A glycine, with no side chain to cover the backbone, lies on a helical face of the target, flanked by aromatic and basic residues. The target is a Chloroflexota protein containing a signal transduction histidine kinase dimerisation/phosphoacceptor domain, and the binder is an 86-residue minibinder. All structures and outcomes here are model predictions, untested by experiment.

Target: MTDKLMRCATHILDSASNLLHNADDAILTPPQLKSICALHDVAERLMQECEQLQADPLPDAILRVEHRLRNTLTSLRGYSKFLASERMGPLSREQHLDLLRIEDGITDFIIALDKEMVKAAPGATAVA

Starting binder: DSFADFLEDLYRDYKGRSLRALRRALRKEVRRFFRNLMGDEDDDDSESDSDSDSDSESEEESELLAAAVEAFWDAFLENYRYILRR

The predicted pose of the binder on its target:
Amino acid sequence: MTDKLMRCATHILDSASNLLHNADDAILTPPQLKSICALHDVAERLMQECEQLQADPLPDAILRVEHRLRNTLTSLRGYSKFLASERMGPLSREQHLDLLRIEDGITDFIIALDKEMVKAAPGATAVA
Amino acid sequence: DSFADFLEDLYRDYKGRSLRALRRALRKEVRRFFRNLMGDEDDDDSESDSDSDSDSESEEESELLAAAVEAFWDAFLENYRYILRR
């Protein structure tokens, strides 16, 4: 259901916003801050994509945007993994918690997306 | 940014390309994007023979670039495999 996708996207965006808002509490390197800003921007893109999907009344709308949604999630996951690796510098415990929430949200989003894909089309190799 | 657009091209073409080709393309794009993250103002031209001391990429920057490539490649593989497992 696109309602679940919207909830997951909202959770991801909320967590990314908290991460960005709390970025001043730690000693951050410029690449860390830039990556957090980029992560937030991609989370906003995911939300925008979900809003477009929710506004589309056609039952096959999800088929047309699936690859875009997955690409946005890949970008989110990339920034999250890079930040969490601490290769750009250490993160606070609260920032790590925000990243874990983002990762959980990404996982939940993918599960919900896969369920929607089964409903809209069987997929290439998947069975309902 | 344009990274999601780049991924869309890779994603659309993945059945016509080997994973090695996809990794090379992603690595190249991550390298460009990584230089932007580091605040590098100078886009060097193509590999002209700038034998001046513009080889400023330190071992630390090289390691950081490798970490960025690893993170984004892992993210791509997770998403790519997840789609294929369907």

The binder's third helix runs along target R70 to M88, passing that glycine, G78. Its first helix meets target N71, T74 and S75, and its second reaches target P31 and K34. Each step makes one or more swaps in the current lead, initially the starting binder; swapped positions always belong to the binder.

The L7H+F72Y+F76N variant's predicted grip on the target is far looser than before. L7 originally rests on target N71, T74 and S75, F72 covers target G78 and Y79, and F76 grazes target T74. The variant has no reliable pose. Each swap adds polarity, which may be costly to bury, but their effects cannot be separated.

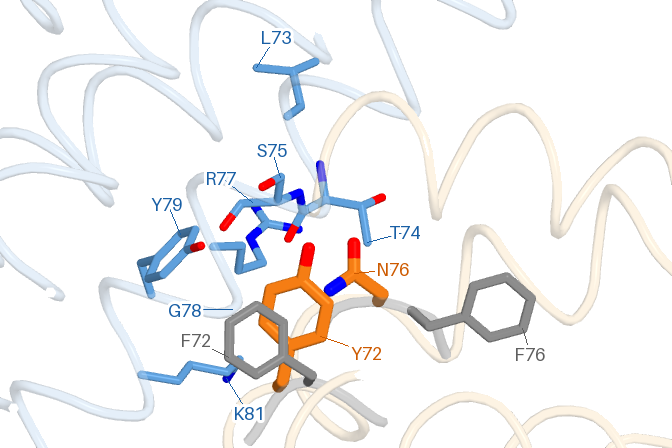
F72Y+F76N overlaid on the earlier pose near target T74, G78 and Y79, with old side chains gray, new ones orange and target residues blue. Here and below, any dashes link polar atoms that lie close in one sampled model; the discussion ignores those that don't recur across predictions.

For I83L, the short version is likely no change in binding. I83 has no consistent partner, and its isomer leucine only brushes target H67, consistent with a peripheral position. Isoleucine stays.

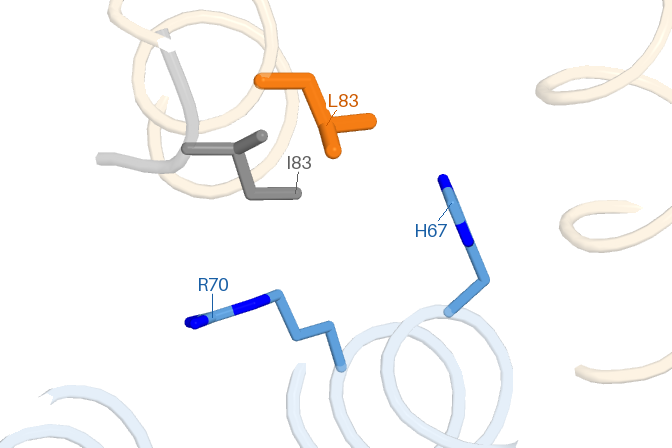
I83L near target H67 and R70.

With E8M+R85Q+R86A, the design is predicted to be a looser binder than the current lead. M8 settles against target R68, which E8 only grazes; position 85 stays unengaged, and A86 loses faint contact with target E66 and M117. Binder Y11 trades packing on target N71 for a hydrogen bond to target H67, while binder N79 rearranges its hydrogen bonds and stops packing on target R70. These shifts may outweigh the methionine's gain.

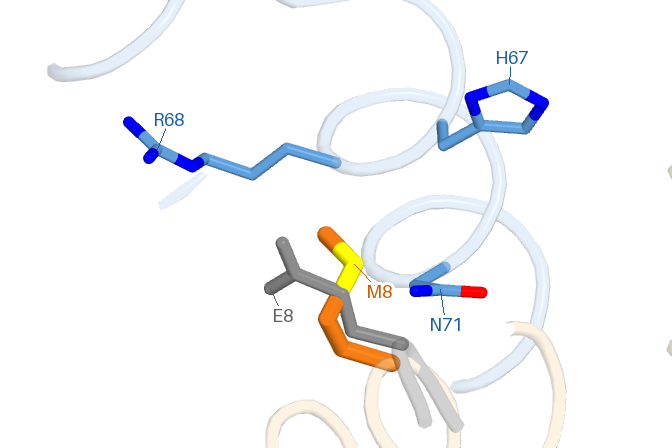
E8M near target H67, R68 and N71.

Given D1A+A71N, predicted binding drops sharply. No dependable pose emerges. D1 bonds to target R45 through its backbone, which alanine could also do, whereas A71 fits against target K81 and F82. The larger, polar asparagine is therefore the likelier cause, though it is not tested alone.

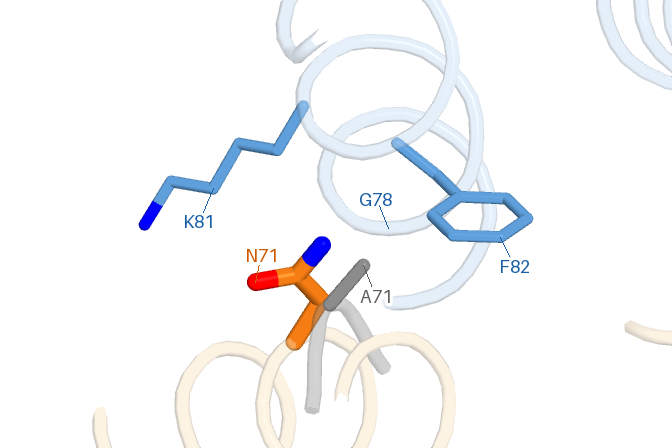
A71N near target G78, K81 and F82.

The A67E variant is expected to bind less strongly than the current lead. A67 lies against target R87, so glutamate might seem to offer a salt bridge, yet the variant cannot be placed with confidence. The spot may be too close-fitting for a longer, charged side chain.

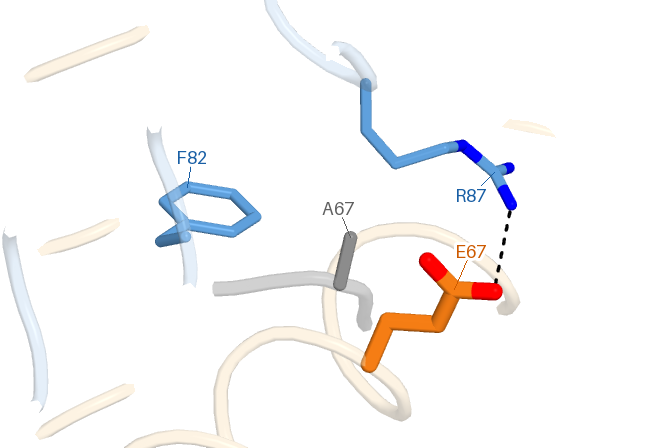
A67E near target F82 and R87.

A68V+A71G is predicted to be strongly affinity-reducing. Both alanines originally touch target F82, and the variant's pose is uncertain. Glycine removes a packing methyl group, and both glycine and β-branched valine favor helices less than alanine, so fit and helix stability may each suffer.

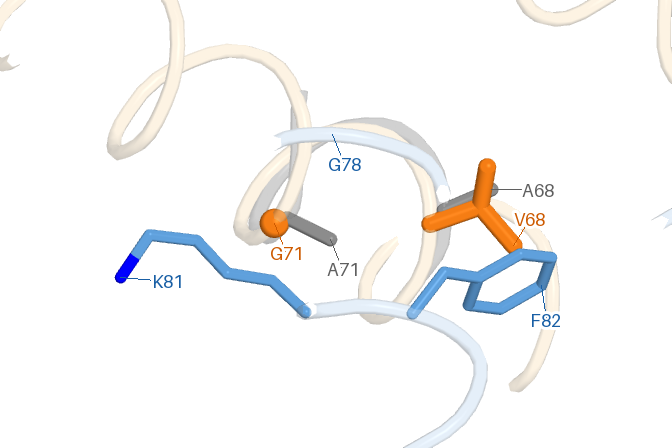
A68V+A71G overlaid on the earlier pose near target G78, K81 and F82.

The modelled grip of A68W+A71Y is looser than the current lead's. Large rings replace the same alanines beside target K81 and F82, again without a reliable pose. Aromatic stacking is conceivable here, but the pair probably needs more room than the helices leave.

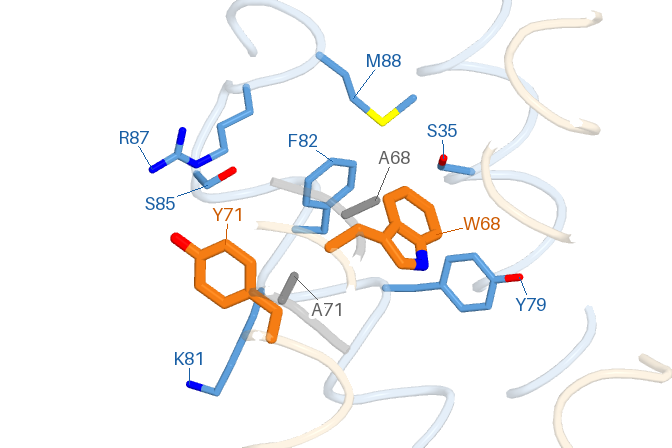
A68W+A71Y near target Y79, K81, F82 and M88.

For Y11F+F72Y+Y82W, the forecast is much worse binding. In the current lead, Y11 leans on target N71, and Y82 packs on target I110 and hydrogen-bonds to target D114. The variant removes both hydroxyls, adds one near target G78, and has no trustworthy pose. F72Y now features in two large losses, suggesting a poorly accommodated hydroxyl without isolating it.

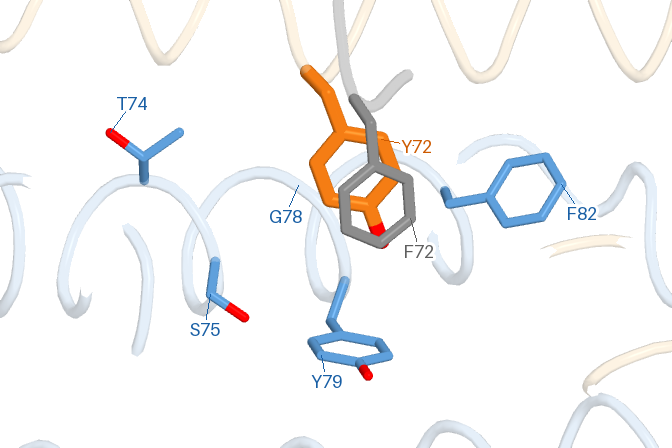
F72Y near target S75, G78 and Y79.

A75D+N79V+Y82W yields a far looser predicted binder than the current lead. Its pose is unresolved. Aspartate puts charge where A75 nestles against target T74 and R77; valine lacks the amide with which N79 bonds to target T74 and the R70 backbone; and tryptophan removes the hydroxyl available to target D114. Any of these could contribute.

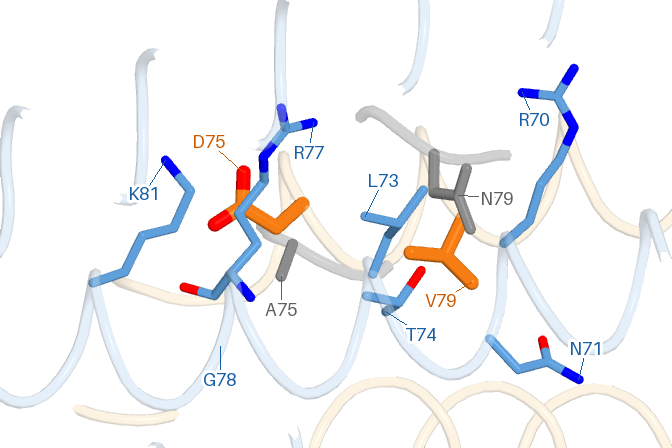
A75D+N79V overlaid on the earlier pose near target R70, T74 and R77.

With A4Q+N36R+A75G, computed binding falls. Q4 gains hydrogen bonds to target N71 and S75, binder D74 pairs with target K81, and binder F34 reaches target F82. However, R36 loses the backbone bond to target K34, and G75 scarcely meets target T74 and R77. The new contacts apparently fail to offset these losses or glycine's flexibility.

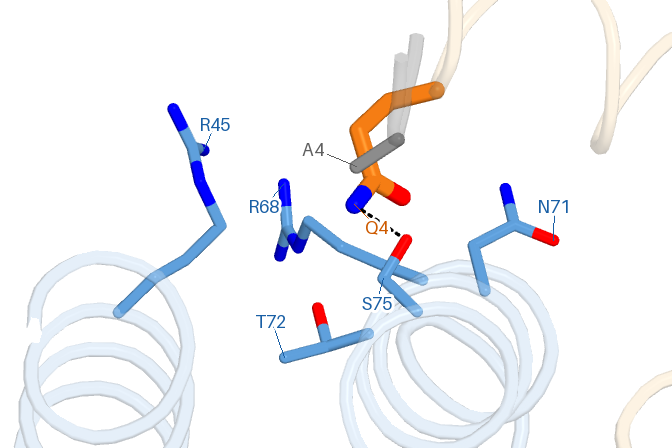
A4Q near target R45, N71 and S75.

The N36R+A68M+N79Q variant is expected to bind more strongly, and it becomes the current lead. R36 keeps the backbone bond to target K34, and M68 still packs on target F82, perhaps because unbranched, flexible methionine adapts to the space. Q79 packs on and hydrogen-bonds to target R70, without asparagine's bond to target T74. Binder Y11 leaves target N71. These modest changes single out no one swap.

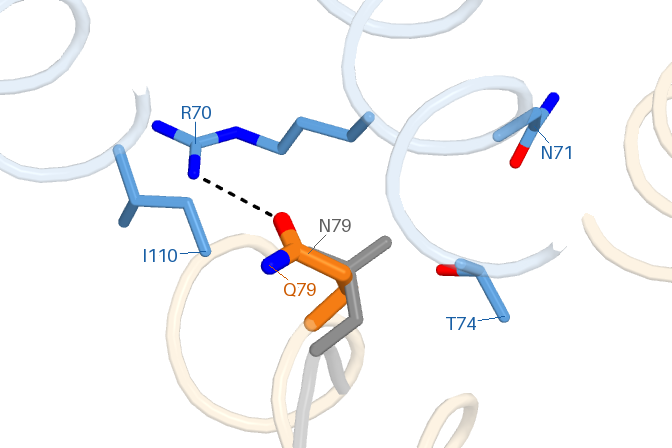
N79Q near target R70, T74 and I110.

F76M+E78D is predicted to be affinity-reducing. M76 grazes target T74 just as phenylalanine does, but D78, a methylene shorter than glutamate, loses the salt bridge to target R77. Binder Q79's hydrogen bond and Y82's packing, both on target R70, also disappear. Insufficient reach at position 78 is a plausible explanation.

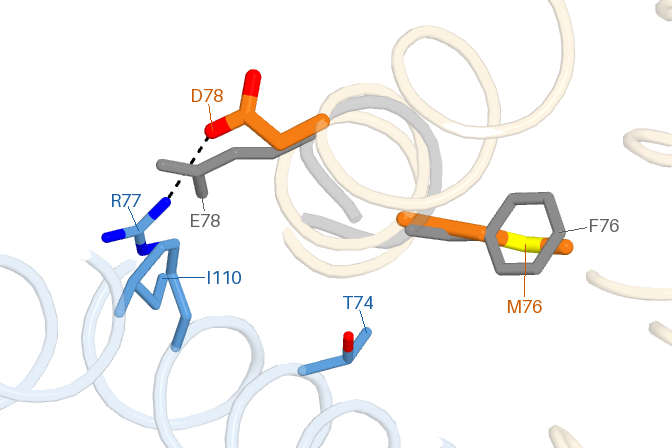
F76M+E78D near target T74, R77 and I110.

The predicted grip of L37I+Y82R is tighter than before, making it the current lead. Position 37 shifts from target K34 to P31. Y82 by now packs only on target R70; arginine adds packing on target I110 and a salt bridge to target D114, which may compensate for the like charge of R70. Binder R86 gains target M117, while binder F3 and D5 lose target S75 and R45, respectively.

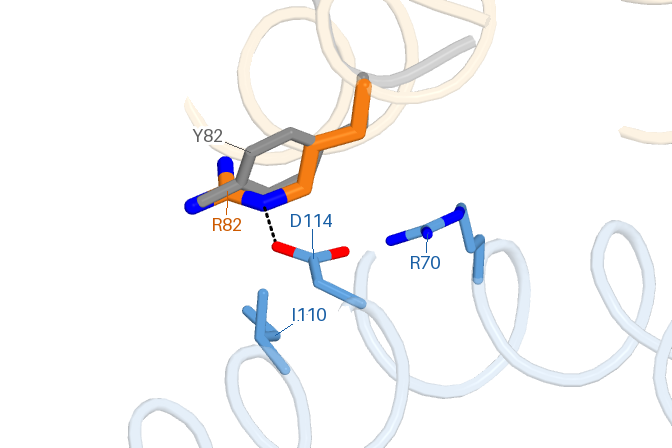
Y82R near target R70, I110 and D114.

For M38A, the short version is likely much worse binding. Methionine lies against the ring of target P31, which alanine hardly reaches. This lone swap suggests that the second helix's nonpolar contact matters greatly, although methionine may also support the binder's fold.

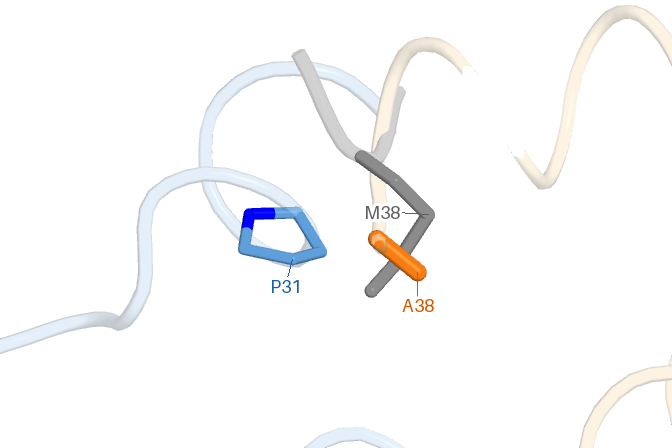
M38A near target P31.

L64A gives a tighter predicted binder and becomes the current lead. Leucine packs on target F82, R87 and M88, whereas alanine only skims the first two. In exchange, binder E63 forms a salt bridge with target R87, F3 returns to target S75, and D5 again pairs with target R45. Removing bulk may let the whole binder seat better.

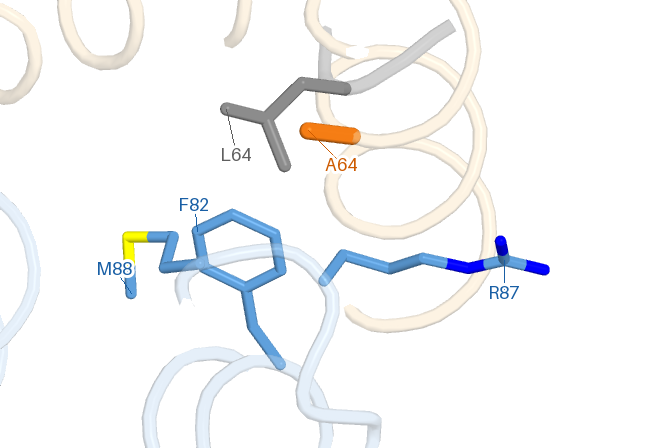
L64A near target F82, R87 and M88.

Given A4H+I37L+R82Y, modelled binding drops steeply. H4 leaves target N71 to pack on target R45 and T72, hydrogen-bonding to R45, while binder D5 loses its salt bridge there. L37 returns from target P31 to K34, Y82 gives up target I110 and the salt bridge to D114, and binder I83 leaves target H67. The result supports the I37 and R82 pairing, though histidine may share the blame.

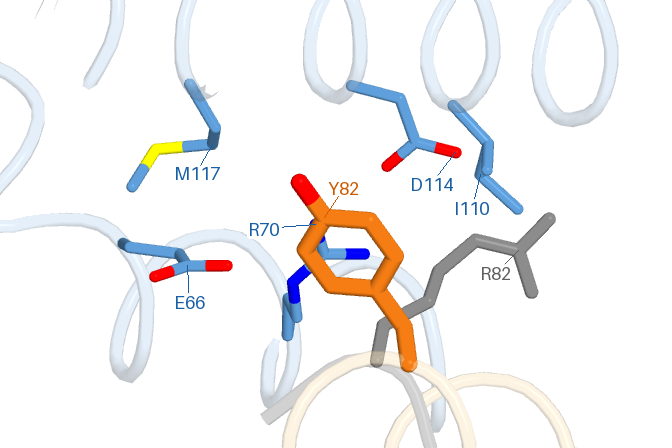
R82Y near target R70, I110 and D114.

The A4R+E8Q+I37D variant is expected to bind less strongly than the current lead. R4 and D37 form salt bridges with target D41 and K34, respectively, and Q8 makes a backbone hydrogen bond with target N71. Yet position 37 leaves target P31, and the first helix rearranges: F3 moves from target S75 to Y79, Y11 gains target R70 and T74, L7 loses target N71, and D5 loses target R45. The new salt bridges seem not to repay what is displaced.

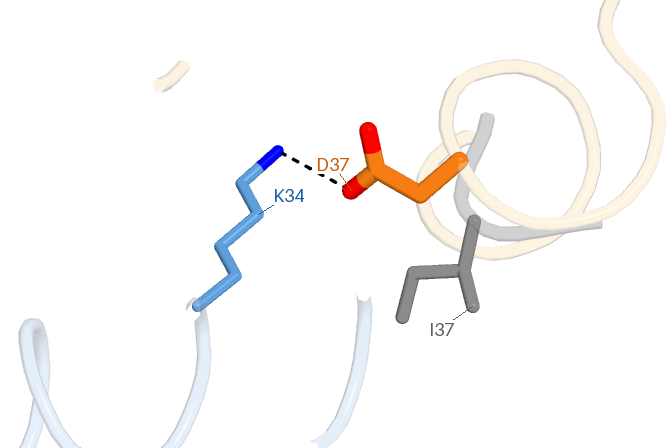
I37D near target K34, with the old binder overlaid on the new pose.

The best design carries N36R+L37I+L64A+A68M+N79Q+Y82R. It is predicted to bind far better than the starting binder, with a confidently modelled interface.

Final binder: DSFADFLEDLYRDYKGRSLRALRRALRKEVRRFFRRIMGDEDDDDSESDSDSDSDSESEEESEALAAMVEAFWDAFLEQYRRILRR

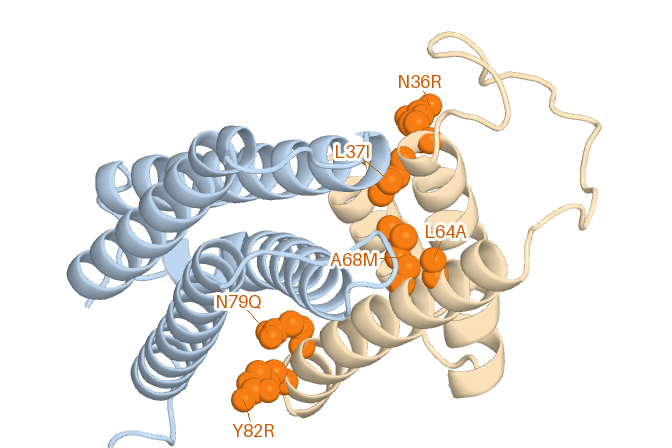
The final complex, with the target pale blue, the binder pale orange and side chains that differ from the start as orange spheres.

The predictions favor a close-fitting, largely nonpolar third helix, with binder F72 over target G78 and Y79, flexible M68 against target F82, and alanines at 67, 71 and 75. Small A64 is preferred to leucine near target F82 and R87. On the second helix, M38, and probably I37, should cover target P31, while F3, A4 and L7 of the first helix rest along target N71, T74 and S75.

Around this core, the models favor long polar side chains: binder E78 for target R77, Q79 for target R70, and R82 for target I110 and D114, supported by D5 and E63 opposite target R45 and R87. They disfavor shortening M38 or placing glutamate at 67 and, on evidence from combined swaps, shortening E78, adding a hydroxyl to F72, or replacing the central alanines with glycine, polar residues or large rings. An added hydrogen bond or salt bridge is a poor guide when it comes at the expense of existing packing.